Engineer: The target is methylmalonyl-CoA mutase from Thermodesulfobacteriota, possibly just one domain of it.

Target sequence: MGEKKIRILLTIARFDGHDRGVRQLARKLRDFGMEVIFTRFVLPRDVVTSAIQEDVDVVGISFSVGGHKSITSETIKGLRESKRGDILVIVGGVVPDDDVPELIRMGVGKTFGPGSSAADITQYIKDHVASVRE

Starting binder: MRLTRRDKARRKAVRVLEEMLSEARDPKVKELVEDLLELAEHGFLNSEALAAVASRIRGRSREDYDKFSKRLNELIEEYRKVEKEE

Here is the predicted structure of the unmutated complex.
């Protein structure tokens, strides 16, 4: 059985200078066998466009400078409007605990705070990606 | 047409950021200001993004920061007020 690699778009705001953690996560996810596309966005539509063009299974959005609710909401909305609501969305970085329930209600699969292990993130992705189903 | 406080803050931010963009000399500062302007134009600007970019401008170009710091601080305070109202 030929297994398809899980493709993840890992992205962060272009103006956010705190990108070391997400770049290191990109490397670690590749070590776990994922195909990782790292991009920078300004608007939610940039995330949606990249996800569609790259035909990804997962979108991971890293936040350290706010906007996690509005940007994530518009990203999920845009994916659904493009008939790609099947793409798993995860959110990481600095996300206040009080905001997590709202993000989950929007359709975020899970949030991952600072210090979350790449192994745990990988396992979550493997367990929840719809397109791995063959 | 009645403008919300958020709409007024957004319109001010667009005007101020356009002025800053025309005055910026450092290429990276121009990019950071362009990013803030695009956020403001589409309704995604917030006080945290403004503060983060202000810090990056200061670290990147003291000359540009000295020109912009007062205006950036005013925008930050305007957005903080709006954000407290939800």
């Amino acid at each position: 059985m030929g297994e398809k690699k899980i493709r993840i778009l890992l992205t962060i705001a272009r103006f956010d200078g705190h990108d070391r953690g997400v770049r290191q996560l990109a490397r670690k996810l590749r070590d776990f066998g994922m195909e990782v596309i790292f991009t920078r966005f300004v608007l939610p539509r940039d995330v949606v466009t990249s996800a569609i063009q790259e035909d990804v299974d997962v979108v991971g959005i890293s936040f350290s400078v706010g906007g996690h609710k509005s940007i994530t909401s518009e990203t999920i909305k845009g994916l659904r409007e493009s008939k790609r609501g099947d793409i798993l969305v995860i959110v990481g970085g600095v996300v206040p605990d009080d905001d997590v329930p709202e993000l989950i209600r929007m359709g975020v699969g899970k949030t991952f705070g600072p210090g979350s292990s790449a192994a745990d993130i990988t396992q979550y992705i493997k367990d929840h990606v719809a397109s791995v189903r063959e | 047409m009645r403008l919300t406080r958020r709409d007024k803050a957004r319109r001010k931010a667009v005007r101020v950021l356009e002025e800053m963009l025309s005055e910026a000399r450092d290429p990276k500062v121009k990019e950071l200001v362009e990013d803030l302007l695009e956020l403001a134009e589409h309704g995604f600007l917030n006080s945290e993004a403004l503060a983060a970019v202000a810090s990056r401008i200061r670290g990147r170009s003291r000359e540009d920061y000295d020109k912009f710091s007062k205006r950036l601080n005013e925008l930050i305070e305007e957005y903080r007020k709006v954000e407290k109202e939800e």

Analyst: Every structure and binding effect here is a model's prediction, presumably a reasonable guess, and none is a measurement.

Engineer: The first variant is E48Y. In the binder's third helix, E48 rests against target V65 and G66 and hydrogen-bonds to the G66 backbone. What does tyrosine do?

Analyst: Computed binding goes down sharply. Y48 touches the same residues, but the hydrogen bond is gone. A rigid aromatic ring may be too bulky so close to the backbone of this target loop.

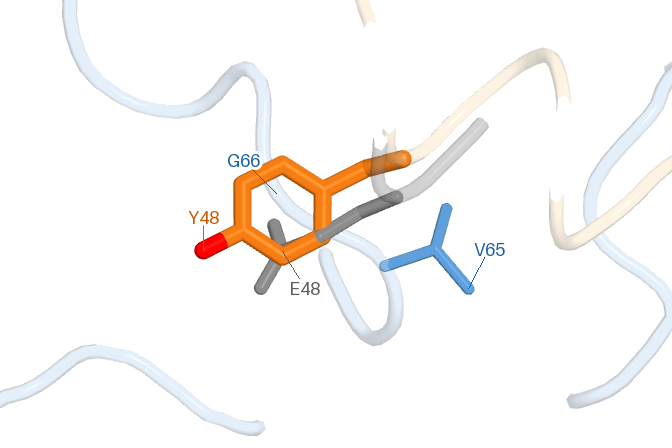
Close-up of E48Y beside target V65 and G66, with the old side chain gray, the new one orange and the target's residues blue. Only one of the repeated predictions is pictured each time, with dashes for its possible hydrogen bonds; the description keeps to bonds found in a majority of the models.

Engineer: What about F44M? The binder's F44 sits in a loop and contacts target L43, P44, S70 and E74.

Analyst: It comes out far behind in the prediction. M44 keeps P44, S70 and E74, and trades L43 for I71. Methionine is still hydrophobic, but its slender, flexible chain may fill this patch less snugly than a ring.

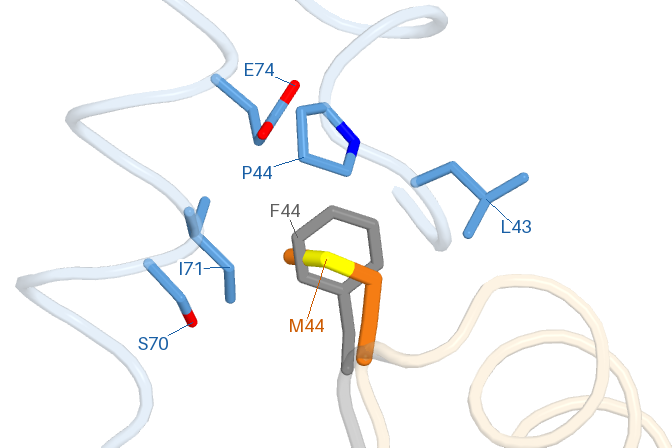
Close-up of F44M with target L43, P44, S70, I71 and E74.

Engineer: In the binder's second helix, E38 lies against target V42 and L43. How does E38F fare?

Analyst: Computed binding goes down, and the binder adopts a different pose. F38 lands on target P44, S70, I71 and E74, much the same patch that binder F44 occupied. The new ring may be competing for that surface.

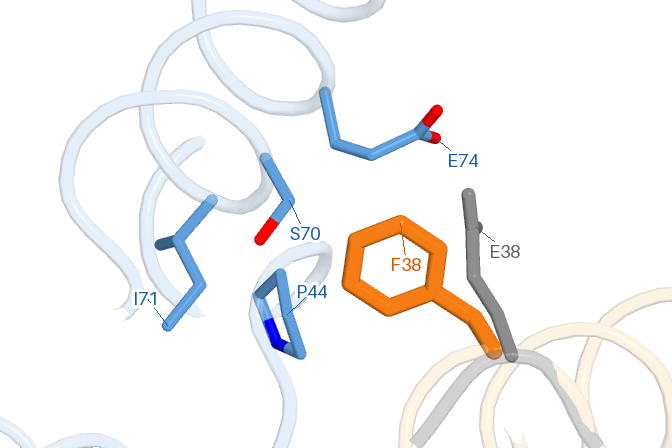
E38F with target P44, S70, I71 and E74, the old binder overlaid on the new pose.

Engineer: Suppose binder E48, with its contacts to target V65 and G66 and its backbone hydrogen bond, becomes phenylalanine: E48F.

Analyst: That falls behind in the prediction, though less than tyrosine does. F48 touches V65 and G66 without the hydrogen bond. Elsewhere, binder R56 gains a bond to the target's R14 backbone, and binder D35 loses touch with target F15. Both aromatics are setbacks, which suggests a ring is awkward here.

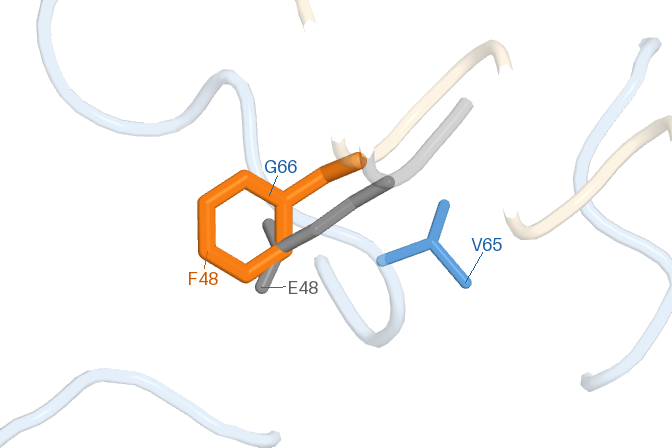
Close-up of E48F with target V65 and G66.

Engineer: L39, in the binder's second helix, leans on target F15. Does L39I make a difference?

Analyst: Computed binding stays about level, so leucine remains. I39 keeps F15 and also reaches target V42, while binder E48 loses its packing against G66. Either branched hydrophobic side chain seems able to cover this side of the F15 ring.

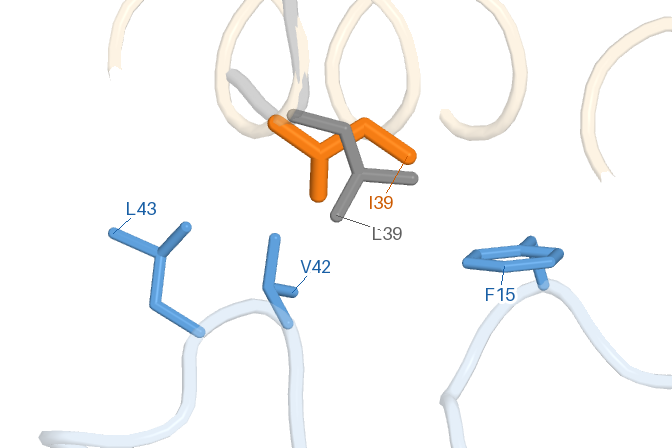
Close-up of L39I with target F15, V42 and L43.

Engineer: On the same helix, binder D35 forms a salt bridge with target R14 and touches F15 and V42. What happens with D35W?

Analyst: There is a large drop in computed binding, and the model cannot place the binder reliably, so no new contacts can be described. Tryptophan removes the negative charge facing R14 and adds considerable bulk. Either could be responsible.

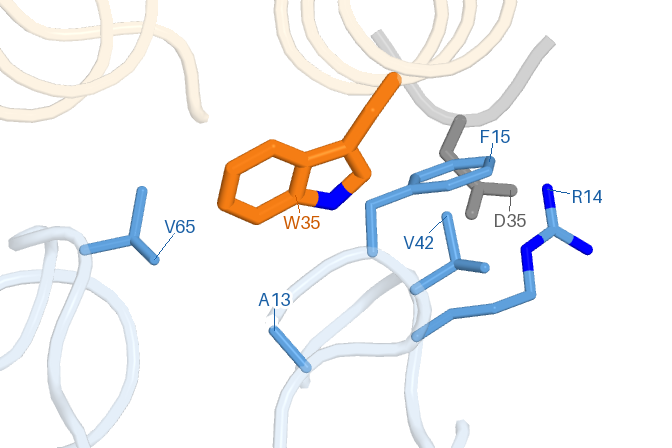
Close-up of D35W with target A13, R14, F15, V42 and V65.

Engineer: A52, in the binder's third helix, touches only target V65. What about A52M?

Analyst: Computed binding goes up, and this becomes the best design so far. M52 keeps V65 and extends to target F15 and H18. Binder F44 picks up I71, while the contacts of D35 with F15 and of E48 with G66 loosen. The long, pliable side chain probably fills nonpolar space that alanine leaves empty.

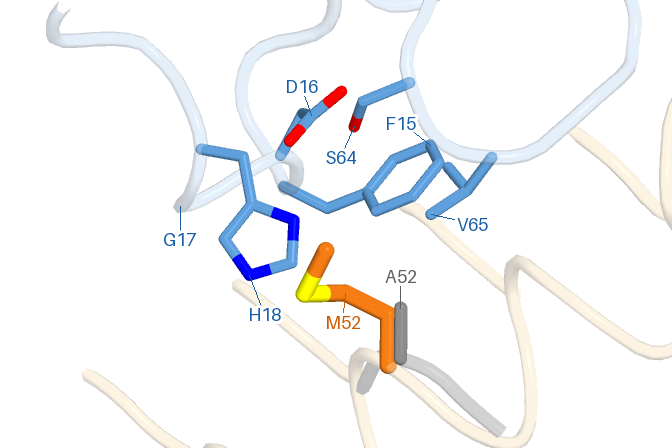
Close-up of A52M with target F15, H18, V65 and neighboring residues.

Engineer: With M52 carried forward, binder F44 lies against target P44, S70, I71 and E74. How does F44L compare?

Analyst: The prediction is roughly a tie, and phenylalanine stays. L44 touches the same residues, so an aromatic ring appears unnecessary. Leucine's branched shape may suit the patch better than methionine's, although methionine reaches these residues too and its variant lacks M52, so the comparison is imperfect.

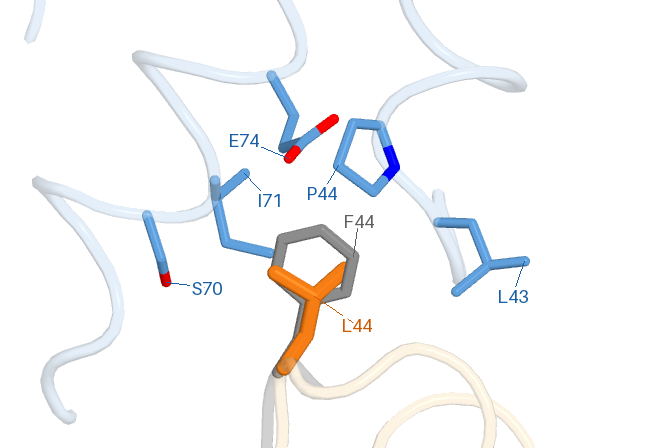
Close-up of F44L with target L43, P44, S70, I71 and E74.

Engineer: Binder D35 now contacts target R14 and V42, with its salt bridge to R14 intact. What does D35H do?

Analyst: It ends up far behind in the prediction. H35 touches R14, F15 and V42 but makes no salt bridge. Binder E31 also loses R14, and binder F44 shifts from I71 to L43. Histidine is mostly neutral, so the likely cost is leaving the target's arginine without its acidic partners.

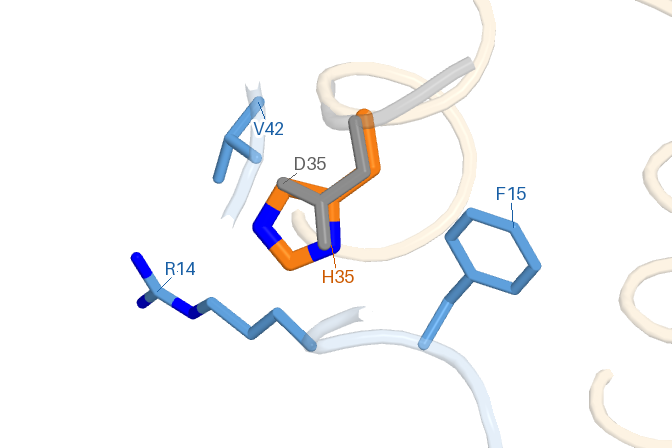
Close-up of D35H with target R14, F15 and V42.

Engineer: And M52G? The binder's methionine is in contact with target F15, H18 and V65.

Analyst: Computed binding goes down steeply. G52 holds no lasting contact with the target. Binder D35 regains F15, E48 regains G66 and F44 loses I71, reversing shifts that came with methionine. This supports the idea that the space needs filling, though glycine may also weaken the helix.

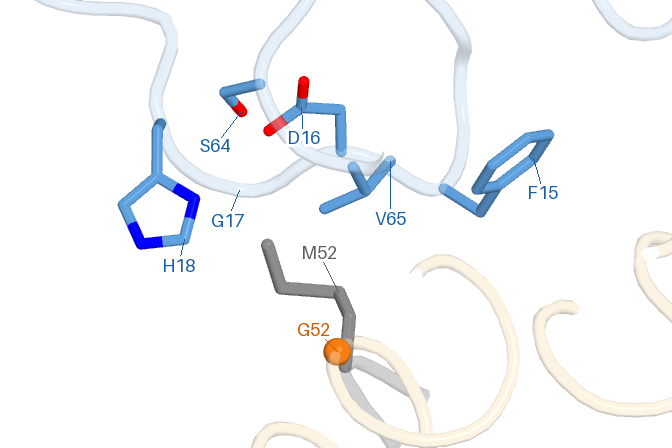
Close-up of M52G with target F15, H18, V65 and neighboring residues.

Engineer: D35R puts a positive charge where the binder's aspartate pairs with target R14 and touches V42. What is the result?

Analyst: The variant comes out a long way behind in the prediction, with no dependable placement on the target. An arginine facing R14 would be expected to repel it. Tryptophan, histidine and arginine all remove the acid and all add size, so charge is a likely explanation but is not separated from bulk.

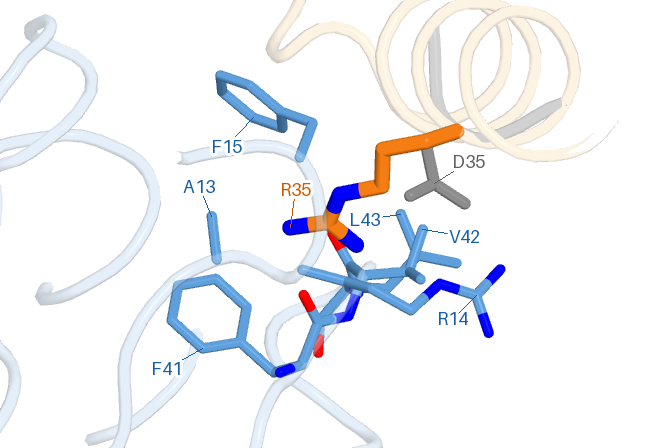
D35R overlaid on the earlier design's pose, with target R14, F15, V42 and neighboring residues.

Engineer: In the binder's third helix, R56 hydrogen-bonds to the backbone of target F15 and rests on G17. How does R56K do?

Analyst: Down goes computed binding, by a wide margin. K56 only grazes F15 and G17, and the hydrogen bond disappears. Binder N46 gains a bond to the target's V65 backbone and M52 reaches target D16, but these do not compensate. Since lysine keeps the charge, arginine's reach and flat, hydrogen-donating tip are probably what count.

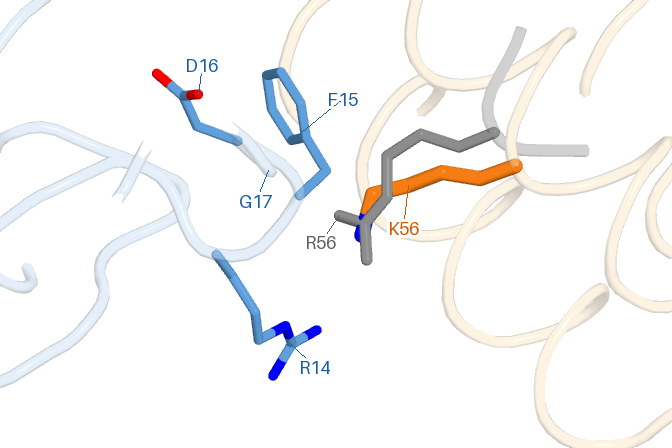
Close-up of R56K with target R14, F15, D16 and G17.

Engineer: In the best design so far, binder E38 touches just target V42. What about E38H?

Analyst: Computed binding is essentially unchanged, and glutamate is kept. H38 sits against V42 in the same way. The negative charge seems dispensable here, which is reasonable next to a nonpolar valine.

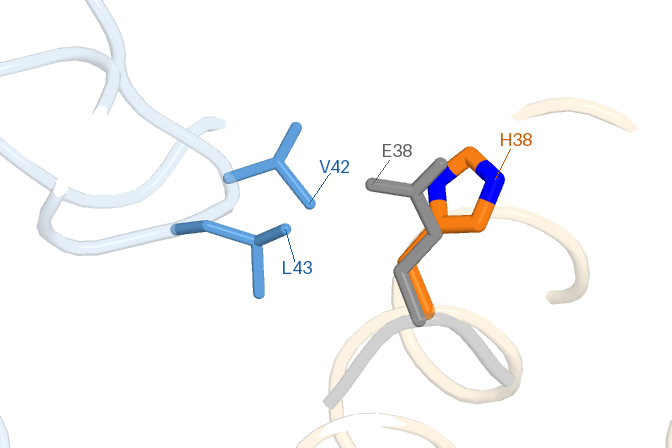
Close-up of E38H with target V42 and L43.

Engineer: And if that same glutamate beside target V42 becomes tyrosine, E38Y?

Analyst: That one lands well behind in the prediction, a large loss. Y38 still touches V42, so the contacts do not explain it. Phenylalanine also loses ground here, hinting that these larger rings are harder to accommodate than histidine's.

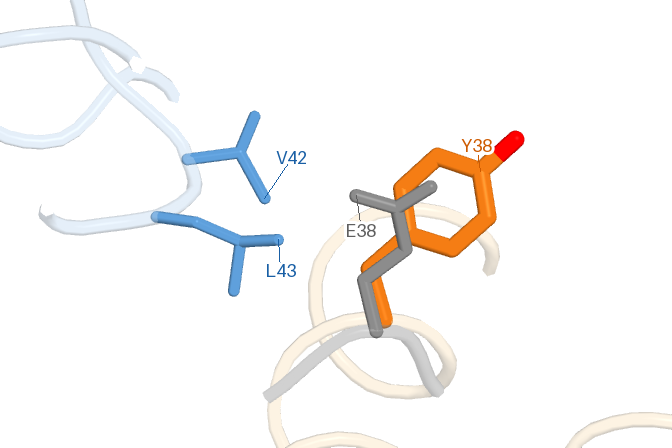
Close-up of E38Y with target V42 and L43.

Engineer: E38G removes the binder side chain that meets target V42 altogether. How does that go?

Analyst: It comes out about even in the prediction, so E38 stays. G38 loses V42 and merely brushes target L43, while binder M52 gains target D16. Position 38 apparently contributes little, although an unsuitable side chain there can still cost a lot.

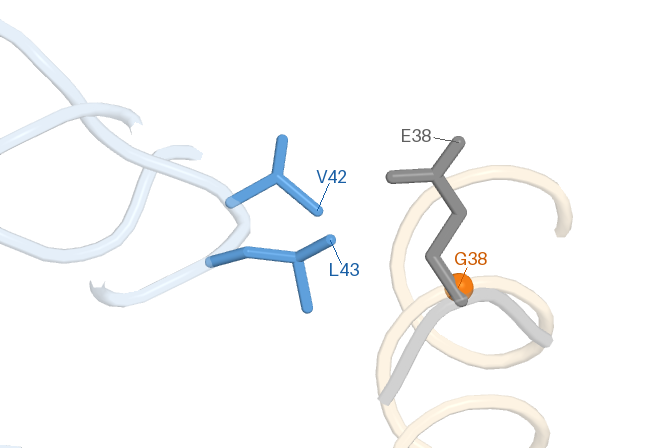
Close-up of E38G with target V42 and L43.

Engineer: Binder E48 now touches target V65 and hydrogen-bonds to the G66 backbone. What does E48G do?

Analyst: It comes out ahead in the prediction, and the change is kept. G48 has only a faint contact with V65 and no bond to G66, so that bond is evidently not essential, at least with M52 present. The contacts alone do not explain the gain. Together with the aromatic variants, it suggests that less bulk lets the target loop settle against the binder.

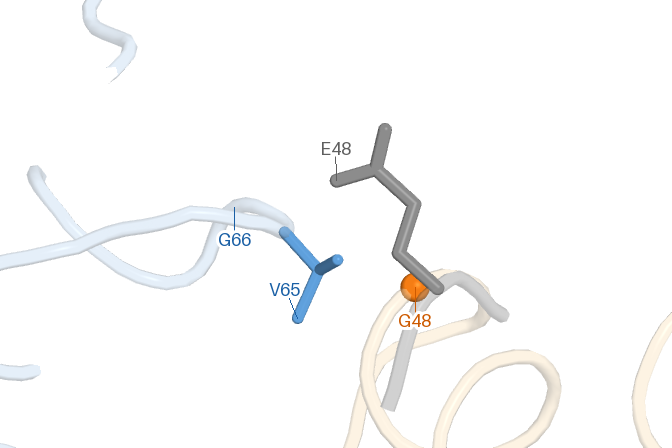
Close-up of E48G with target V65 and G66.

Engineer: Which design is best overall?

Analyst: The one carrying A52M and E48G. It is far ahead of the start in computed binding, and its interface is predicted with confidence. In it, binder N46 hydrogen-bonds to the target's V65 backbone, and M52 contacts target F15, D16, H18 and V65.

Final binder: MRLTRRDKARRKAVRVLEEMLSEARDPKVKELVEDLLELAEHGFLNSGALAMVASRIRGRSREDYDKFSKRLNELIEEYRKVEKEE

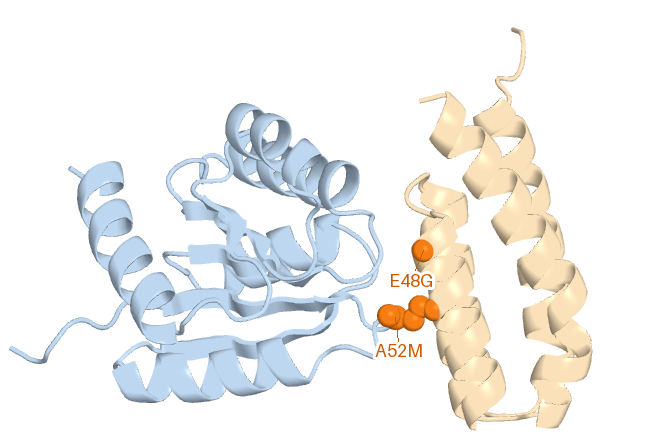
The whole final complex, with the target pale blue, the binder pale orange and the side chains that differ from the start as orange spheres.

Engineer: So what does this target want from a binder?

Analyst: The predictions favor a hydrophobic surround for target F15, supplied by binder L32, L39, A49, M52 and V53. Of these, only 39 and 52 are varied: leucine or isoleucine serves at 39, and methionine is preferred to alanine or glycine at 52. They also favor two polar anchors, an aspartate at binder position 35 pairing with target R14, and an arginine at 56 bonding to the F15 backbone. At binder position 44, phenylalanine or leucine suits the target patch of P44, S70, I71 and E74. At 48, beside target V65 and G66, glycine does best among the residues tried.

The changes to avoid, on these predictions, are phenylalanine or tyrosine at 38 or 48, methionine at 44, lysine at 56, a return to a tiny residue at 52, and any swap of D35 for a larger, nonacidic side chain.